The binder covers a face of ferrous iron transport protein A from Paracoccaceae where an exposed strand edge runs between two patches. One is helical and presents methionines among charged residues, while the other is a stretch of sheet bearing leucines and arginines.

Target sequence: MQAERFPLAMAPVGQLLTVITLAGGTGMRRRMSEMGIIPGCRVRVLRAERTGPVLVALGEGRLALGQDISRRIFVTTAQA

Starting minibinder, 80 residues: MKKKLEKAVKEVFKKYEVEIKILKAGEEDGEAFVTVRVLRKEKDEEMSYDEILDIVKEIEKKMPENLTEPFNKKGLIIIN

Modelled complex:
Amino acid sequence: MQAERFPLAMAPVGQLLTVITLAGGTGMRRRMSEMGIIPGCRVRVLRAERTGPVLVALGEGRLALGQDISRRIFVTTAQA
Amino acid sequence: MKKKLEKAVKEVFKKYEVEIKILKAGEEDGEAFVTVRVLRKEKDEEMSYDEILDIVKEIEKKMPENLTEPFNKKGLIIIN
């Protein structure tokens, strides 16, 4: 079983992903954890534009994440 | 900085038929951030993807003058 991790900002649209780890300062990681972005959670990228936010589905909600945040969330594909 | 961010977010969201709660706003490590939860929709419908993108662009137009990069590249989080 191979799991390649990569930044959420690079994820293909429509791909079901599992969050592996969060990078960045303590405050950023805390803010993300408070919203449910923690290791093991499942997310799917709904839309990602080069200069726009990364829109993800998380549970029953949707999050629009800025590019800097999206580069600090490391994920892997949930379905290989 | 925080108050300008909150004002801009509130003004942009006023155009939409939603209620919001600003969970966090400010600046950390030289990076602006804001986390907004969308509350109480008339029909329990989430804001559309296109509406979210428009909101992000409108907030960027109202960003404090001392920020030089698009806000969506920083700590923007919208919980829909």

All complexes described here are models, and every outcome is computed from them rather than measured. In the starting design, the binder's third strand pairs with the target backbone at R62, A64 and G66. Its first two strands face target R31 and E34, and its third helix lies over target R47, P53 and L55. Each candidate is made from, and compared with, the best design so far, called the baseline.

## Candidate 1: D44Y

D44Y, in the binder's second helix, is predicted to be advantageous. The aspartate has no lasting contact, and the tyrosine only grazes target R62. The binder also shifts, bringing its Y49 against target L46 and its I52 against target L55, while its E46 loses a salt bridge to target R62. The gain may owe more to this repositioning than to the ring itself. Y44 is carried forward.

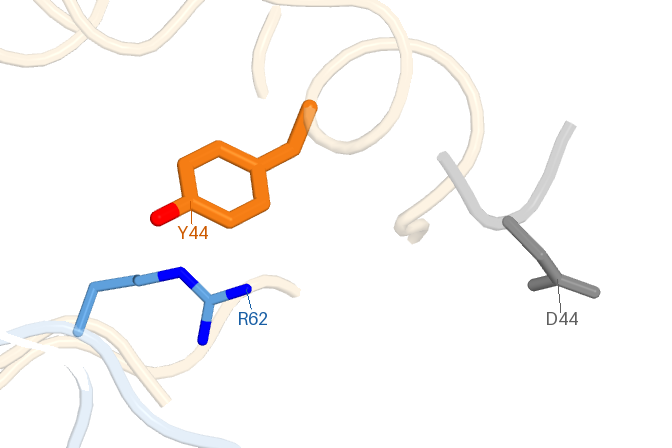
D44Y beside target R62, with the old binder laid onto the new pose, the old side chain in gray, the new in orange and target residues in blue. Here and below, any dashes link polar atoms that lie close in one sampled model; the discussion ignores those that don't recur across predictions.

## Candidate 2: Y49D

In the third helix, Y49D is predicted to be tolerated, without benefit. Like the tyrosine, the aspartate rests against target L46, R47 and L55, and it adds salt bridges to target R47 and R62. Losses elsewhere may offset these: binder E31 gives up a salt bridge to target R31, and binder L53 leaves target L55. The baseline is unchanged.

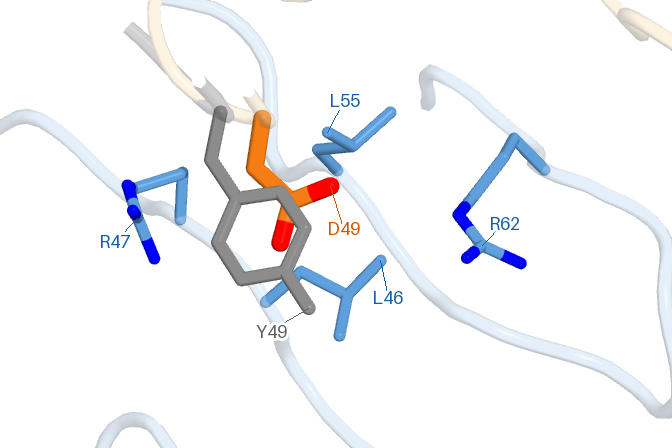
Y49D among target L46, R47, L55 and R62.

## Candidate 3: K74L, I77L and I79R

Together, the third-strand mutations K74L, I77L and I79R are predicted to boost binding. Binder K74 pairs with target D68 but lies near the like charge of target R72, whereas L74 makes a backbone hydrogen bond to target G66. Binder L77 trades a backbone bond to target A64 for nonpolar contact with target M35 and L63. Binder R79 loses the backbone bond from I79 to target R62 and finds no regular partner.

The strand pairing appears to slip by one residue, with binder L76 and I78 taking over those bonds. No single mutation can be credited, and all three enter the baseline.

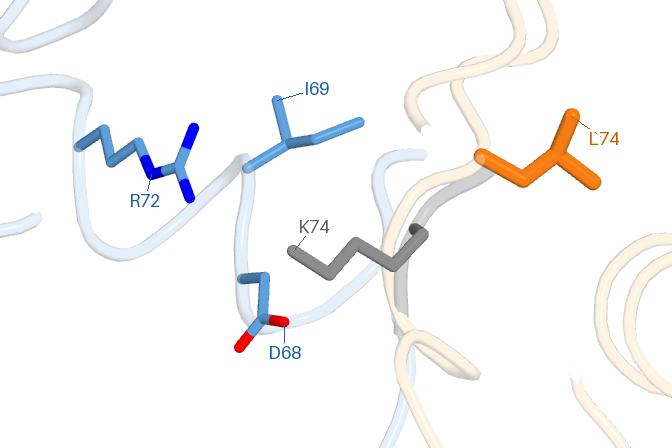
K74L near target D68, I69 and R72.

## Candidate 4: K24D, F33R and L77K

The combination of K24D, F33R and L77K, one in each binder strand, is disfavored by the calculation. Binder position 24 loses its salt bridge to target E34. Binder R33 retains the phenylalanine's contact with target R31 and M35, but not with M32 and I69. Binder K77 stays against target M35 and L63, adding a hydrogen bond to the methionine's backbone. Placing charges on this largely nonpolar patch is plausibly costly, though the effects cannot be separated. None is kept.

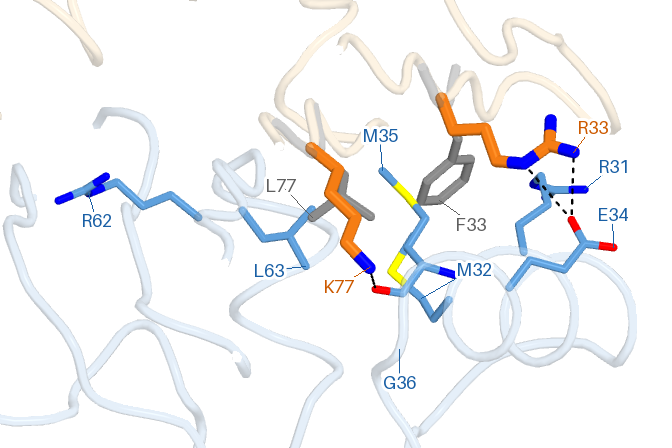
F33R and L77K with target residues including R31, M32, M35 and L63.

## Candidate 5: F33I

F33I, in the second strand, is predicted to diminish binding. Isoleucine still meets target R31, M32 and M35 but no longer reaches I69, and binder E31 now sits near the like charge of target D68. Hydrophobicity alone seems insufficient at a site that the broader aromatic ring can span. F33 stays.

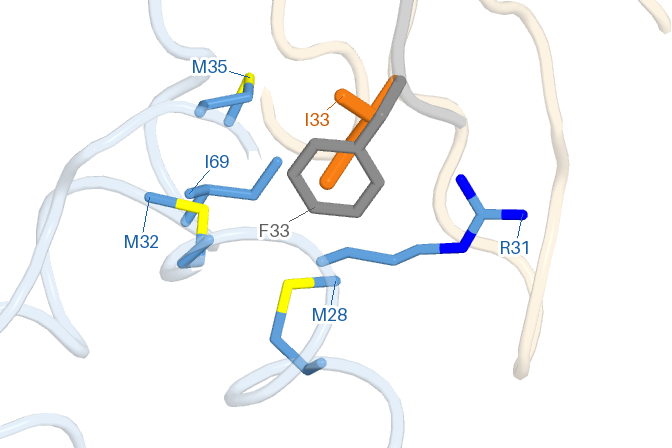
F33I amid target M28, R31, M32, M35 and I69.

## Candidate 6: I78E

The third-strand mutation I78E is predicted to be severely damaging. In the baseline, binder I78 makes a backbone hydrogen bond with target R62. The variant cannot be placed reliably on the target, so its contacts are unknown. Although glutamate might seem suited to a nearby arginine, losing a nonpolar, strand-favoring residue may unsettle the pairing. The mutation is discarded.

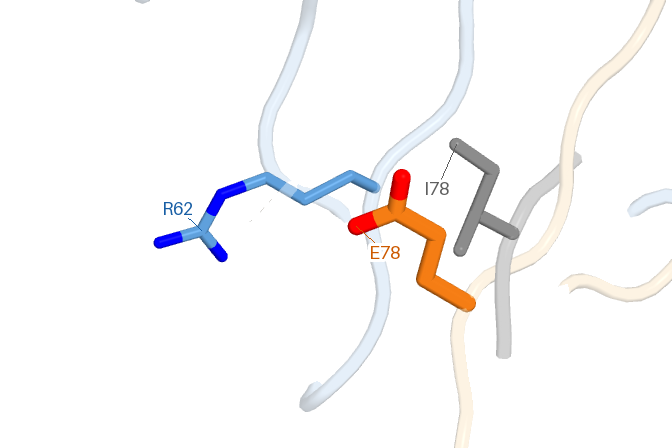
I78E shown with target R62.

## Candidate 7: F33D, L76V and I78V

With F33D, L76V and I78V, the design is far inferior by the score. Binder F33 ordinarily covers target R31, M32, M35 and I69, while binder L76 and I78 bond to the target backbone at A64 and R62. No dependable arrangement emerges for the variant. Replacing the ring with a small acid is a likely liability, but the shorter valines may also contribute. The baseline stands.

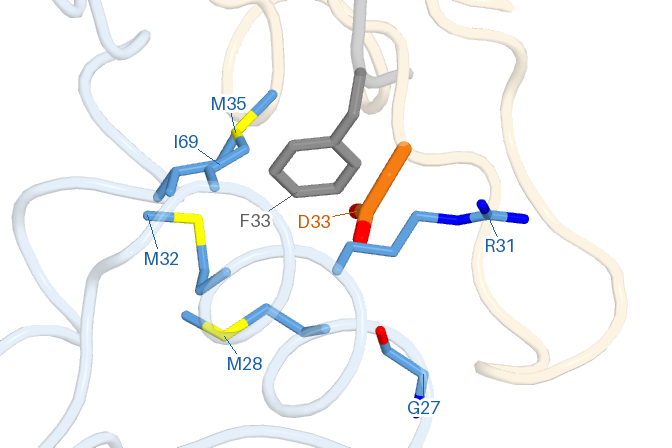
F33D, with the variant laid onto the earlier design's pose, near target M28, R31, M32, M35 and I69.

## Candidate 8: Y49D

Y49D, now made alongside the altered third strand, is favored by the calculation. The aspartate preserves the tyrosine's contact with target L46, R47 and L55 and forms a salt bridge to target R62. Binder Y44 also gains hydrogen bonds to target R62 and the backbone of target E60. Binder I52 leaves target L55, and binder D54 no longer lies near the like charge of target E49.

Since the same mutation is neutral in candidate 2, its value probably depends on the surrounding network at target R62. D49 joins the baseline.

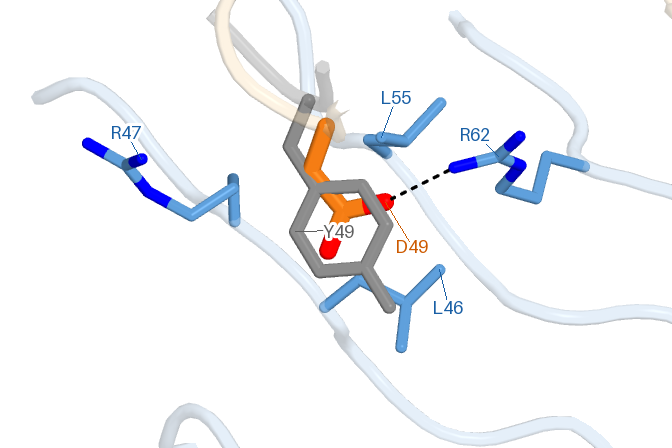
Y49D with target L46, R47, L55 and R62 around it.

## Candidate 9: I78K

I78K is predicted to diminish binding sharply. Binder I78 lies against target R62 as well as bonding to its backbone, whereas the lysine variant yields no trustworthy complex. Repulsion from the arginine cannot explain both this result and that of I78E. More likely, this strand position needs a nonpolar, branched side chain and accepts neither charge. I78 is retained.

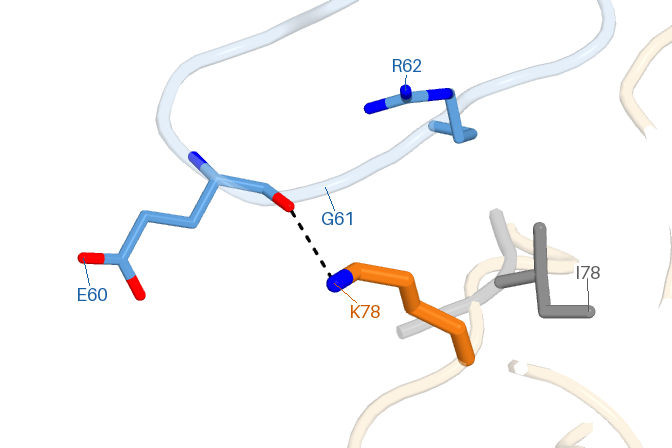
I78K shown with target E60, G61 and R62.

## Candidate 10: E27R

The charge reversal E27R, in the first strand, leaves predicted binding about the same. Either side chain only brushes target R31, which suggests a peripheral position. Elsewhere, added contacts such as binder F71 with target P53 accompany the loss of that between binder K73 and target D68. The baseline keeps E27.

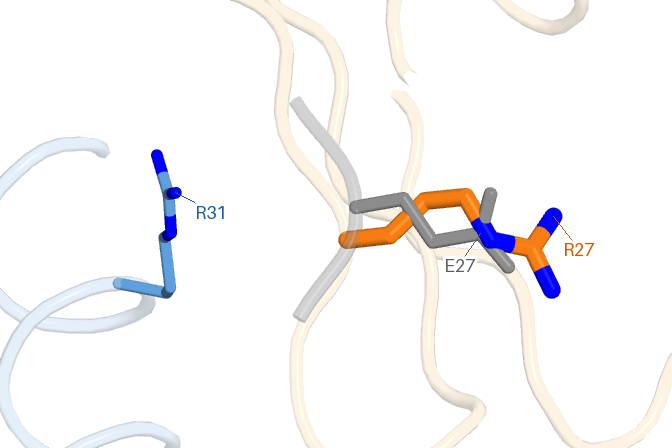
E27R next to target R31.

## Candidate 11: K73L

K73L, in the loop before the third strand, is neutral by the score. The lysine lies against target D68 and I69, while the leucine makes only glancing contact with target G66. The lysine's contacts therefore seem to contribute little. The mutation is not adopted.

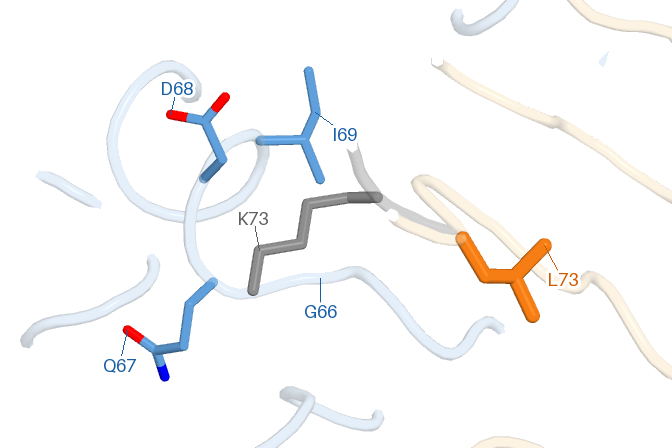
K73L alongside target G66, Q67, D68 and I69.

## Candidate 12: E31H

In the second strand, E31H is predicted to be advantageous. The glutamate's salt bridge to target R72 gives way to a histidine that nestles against target M28, D68 and I69 and hydrogen bonds to D68. Binder E28 also gains contact with target G27 and M28, as does binder K24 with target E34. A polar ring plausibly suits this boundary, covering nonpolar surface while offering the acid a partner. H31 is carried forward.

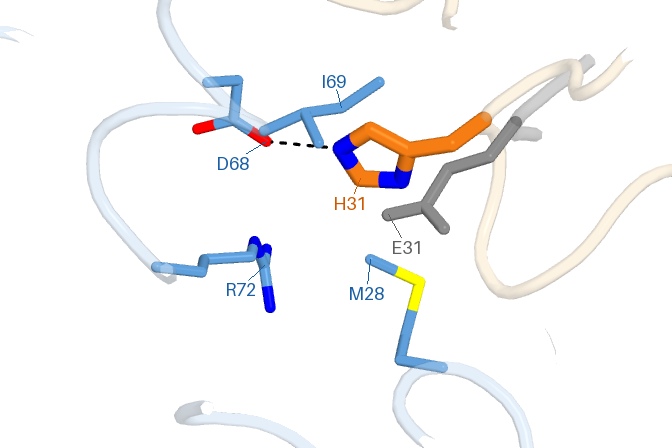
E31H among target M28, D68, I69 and R72.

## Candidate 13: E28N

The calculation is indifferent to E28N in the first strand. Glutamate touches target G27, M28 and R31, while the shorter asparagine reaches only G27. Binder F71 loses its backbone bond to target Q67, which binder N72 now contacts. The longer acid appears dispensable, but with nothing gained the baseline stays.

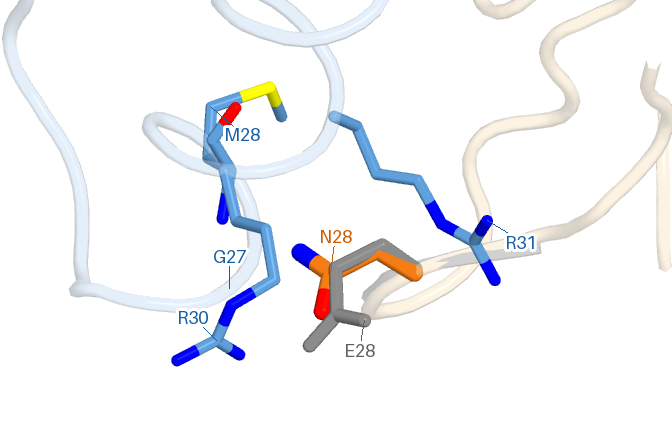
E28N near target G27, M28, R30 and R31.

## Candidate 14: Y44T

Y44T is inferior by the score. The tyrosine lies along target R62 and hydrogen bonds to it and to the backbone of target E60, whereas threonine holds no persistent contact. Binder M47 also loses its hydrogen bond to target R62, and binder I78 its packing there. New contacts, including binder N80 with target E60, apparently fail to compensate. Threonine is probably too short to sustain the network, and Y44 remains.

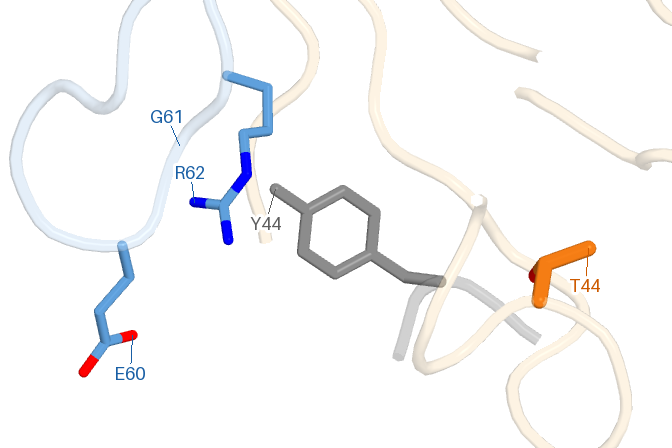
Y44T beside target E60, G61 and R62.

## Candidate 15: L77V

L77V is predicted to be tolerated. Valine meets target M35 and L63 just as leucine does, suggesting that a smaller nonpolar side chain suffices. In the preceding loop, binder F71 leaves target G52 and P53, and its backbone bond with target Q67 passes to binder N72. The baseline retains L77.

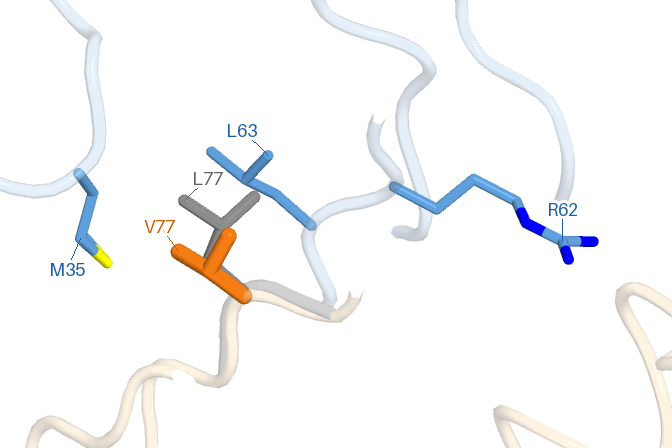
L77V with target M35, R62 and L63.

## Candidate 16: K24D

On its own, K24D makes little difference to predicted binding. The lysine's contact with target E34 is replaced by a salt bridge to target R31, perhaps offset by the aspartate's closeness to the negative E34. This hints that the loss in candidate 4 stems from F33R, L77K or both, although the baselines differ. K24 is kept.

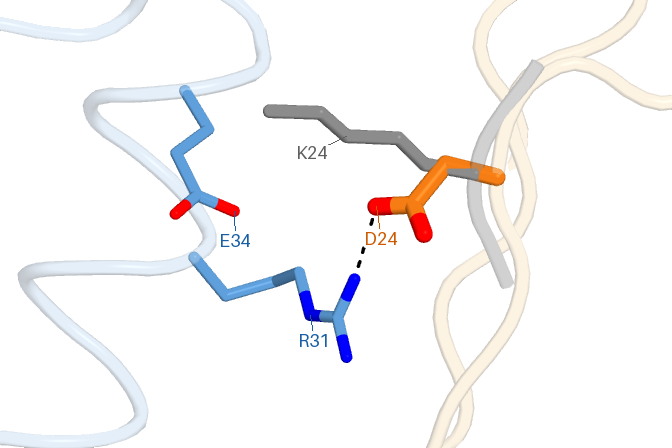
K24D near target R31 and E34.

## Candidate 17: H31R

H31R is neither favored nor disfavored by the calculation. Arginine preserves contact with target M28 and I69 and replaces the hydrogen bond to target D68 with a salt bridge. It also presses against the positive target R72, and binder E28 and F33 lose touch with target M28, which may cancel any benefit. Histidine stays in the baseline.

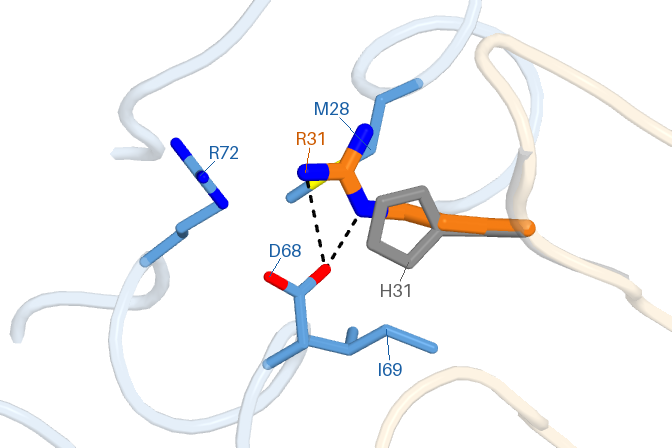
H31R amid target M28, D68, I69 and R72.

## Candidate 18: D49Y

The reversion D49Y is about equal to the baseline by the score. Tyrosine keeps contact with target L46, R47 and L55 but forfeits the salt bridges that aspartate now makes to target R47 and R62. Binder I52 regains target L55 and binder L53 meets target E49, while binder Y44 loses a bond to the backbone of target R62. Packing seems able to stand in for charge pairing here. D49 is retained.

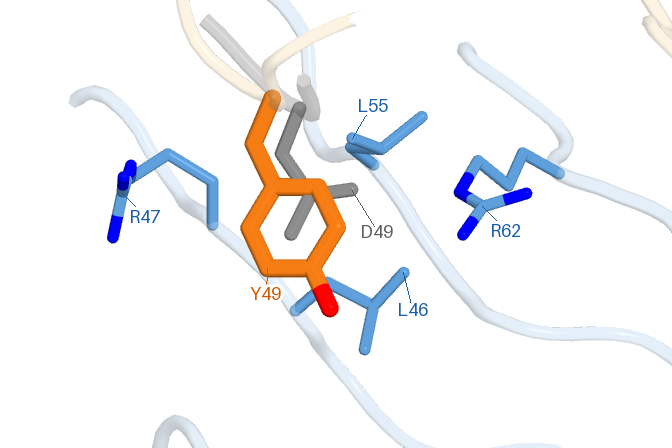
D49Y against target L46, R47, L55 and R62.

## The resulting design

The best design overall is candidate 12, which carries E31H, D44Y, Y49D, K74L, I77L and I79R. It is far superior to the start by the score, and its interface is modelled with confidence.

Final sequence: MKKKLEKAVKEVFKKYEVEIKILKAGEEDGHAFVTVRVLRKEKYEEMSDDEILDIVKEIEKKMPENLTEPFNKLGLLIRN

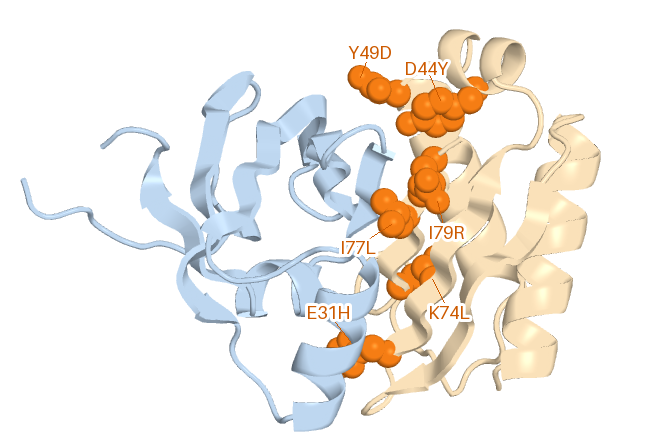
The whole final complex, with the target in pale blue, the binder in pale orange and side chains that differ from the start as orange spheres.

The predictions favor a binder strand paired with the target's exposed edge, here through the backbones of binder L74, L76 and I78 opposite target G66, A64 and R62. Over the helical patch, they favor phenylalanine at binder position 33, spanning the target methionines and I69, and leucine or valine at binder position 77 against target M35 and L63. Binder position 31 is well served by histidine or arginine, which cover target M28 and I69 while bonding to D68.

Over the sheet, they favor tyrosine at binder position 44, with the reach to hydrogen bond to target E60 and R62. Binder position 49 accepts aspartate or tyrosine, with any advantage depending on context, and binder positions 24, 27, 28 and 73 tolerate the single mutations tried. The changes to avoid, on these predictions, are a charge of either sign at binder position 78, loss of the aromatic ring at 33 and a short side chain at 44.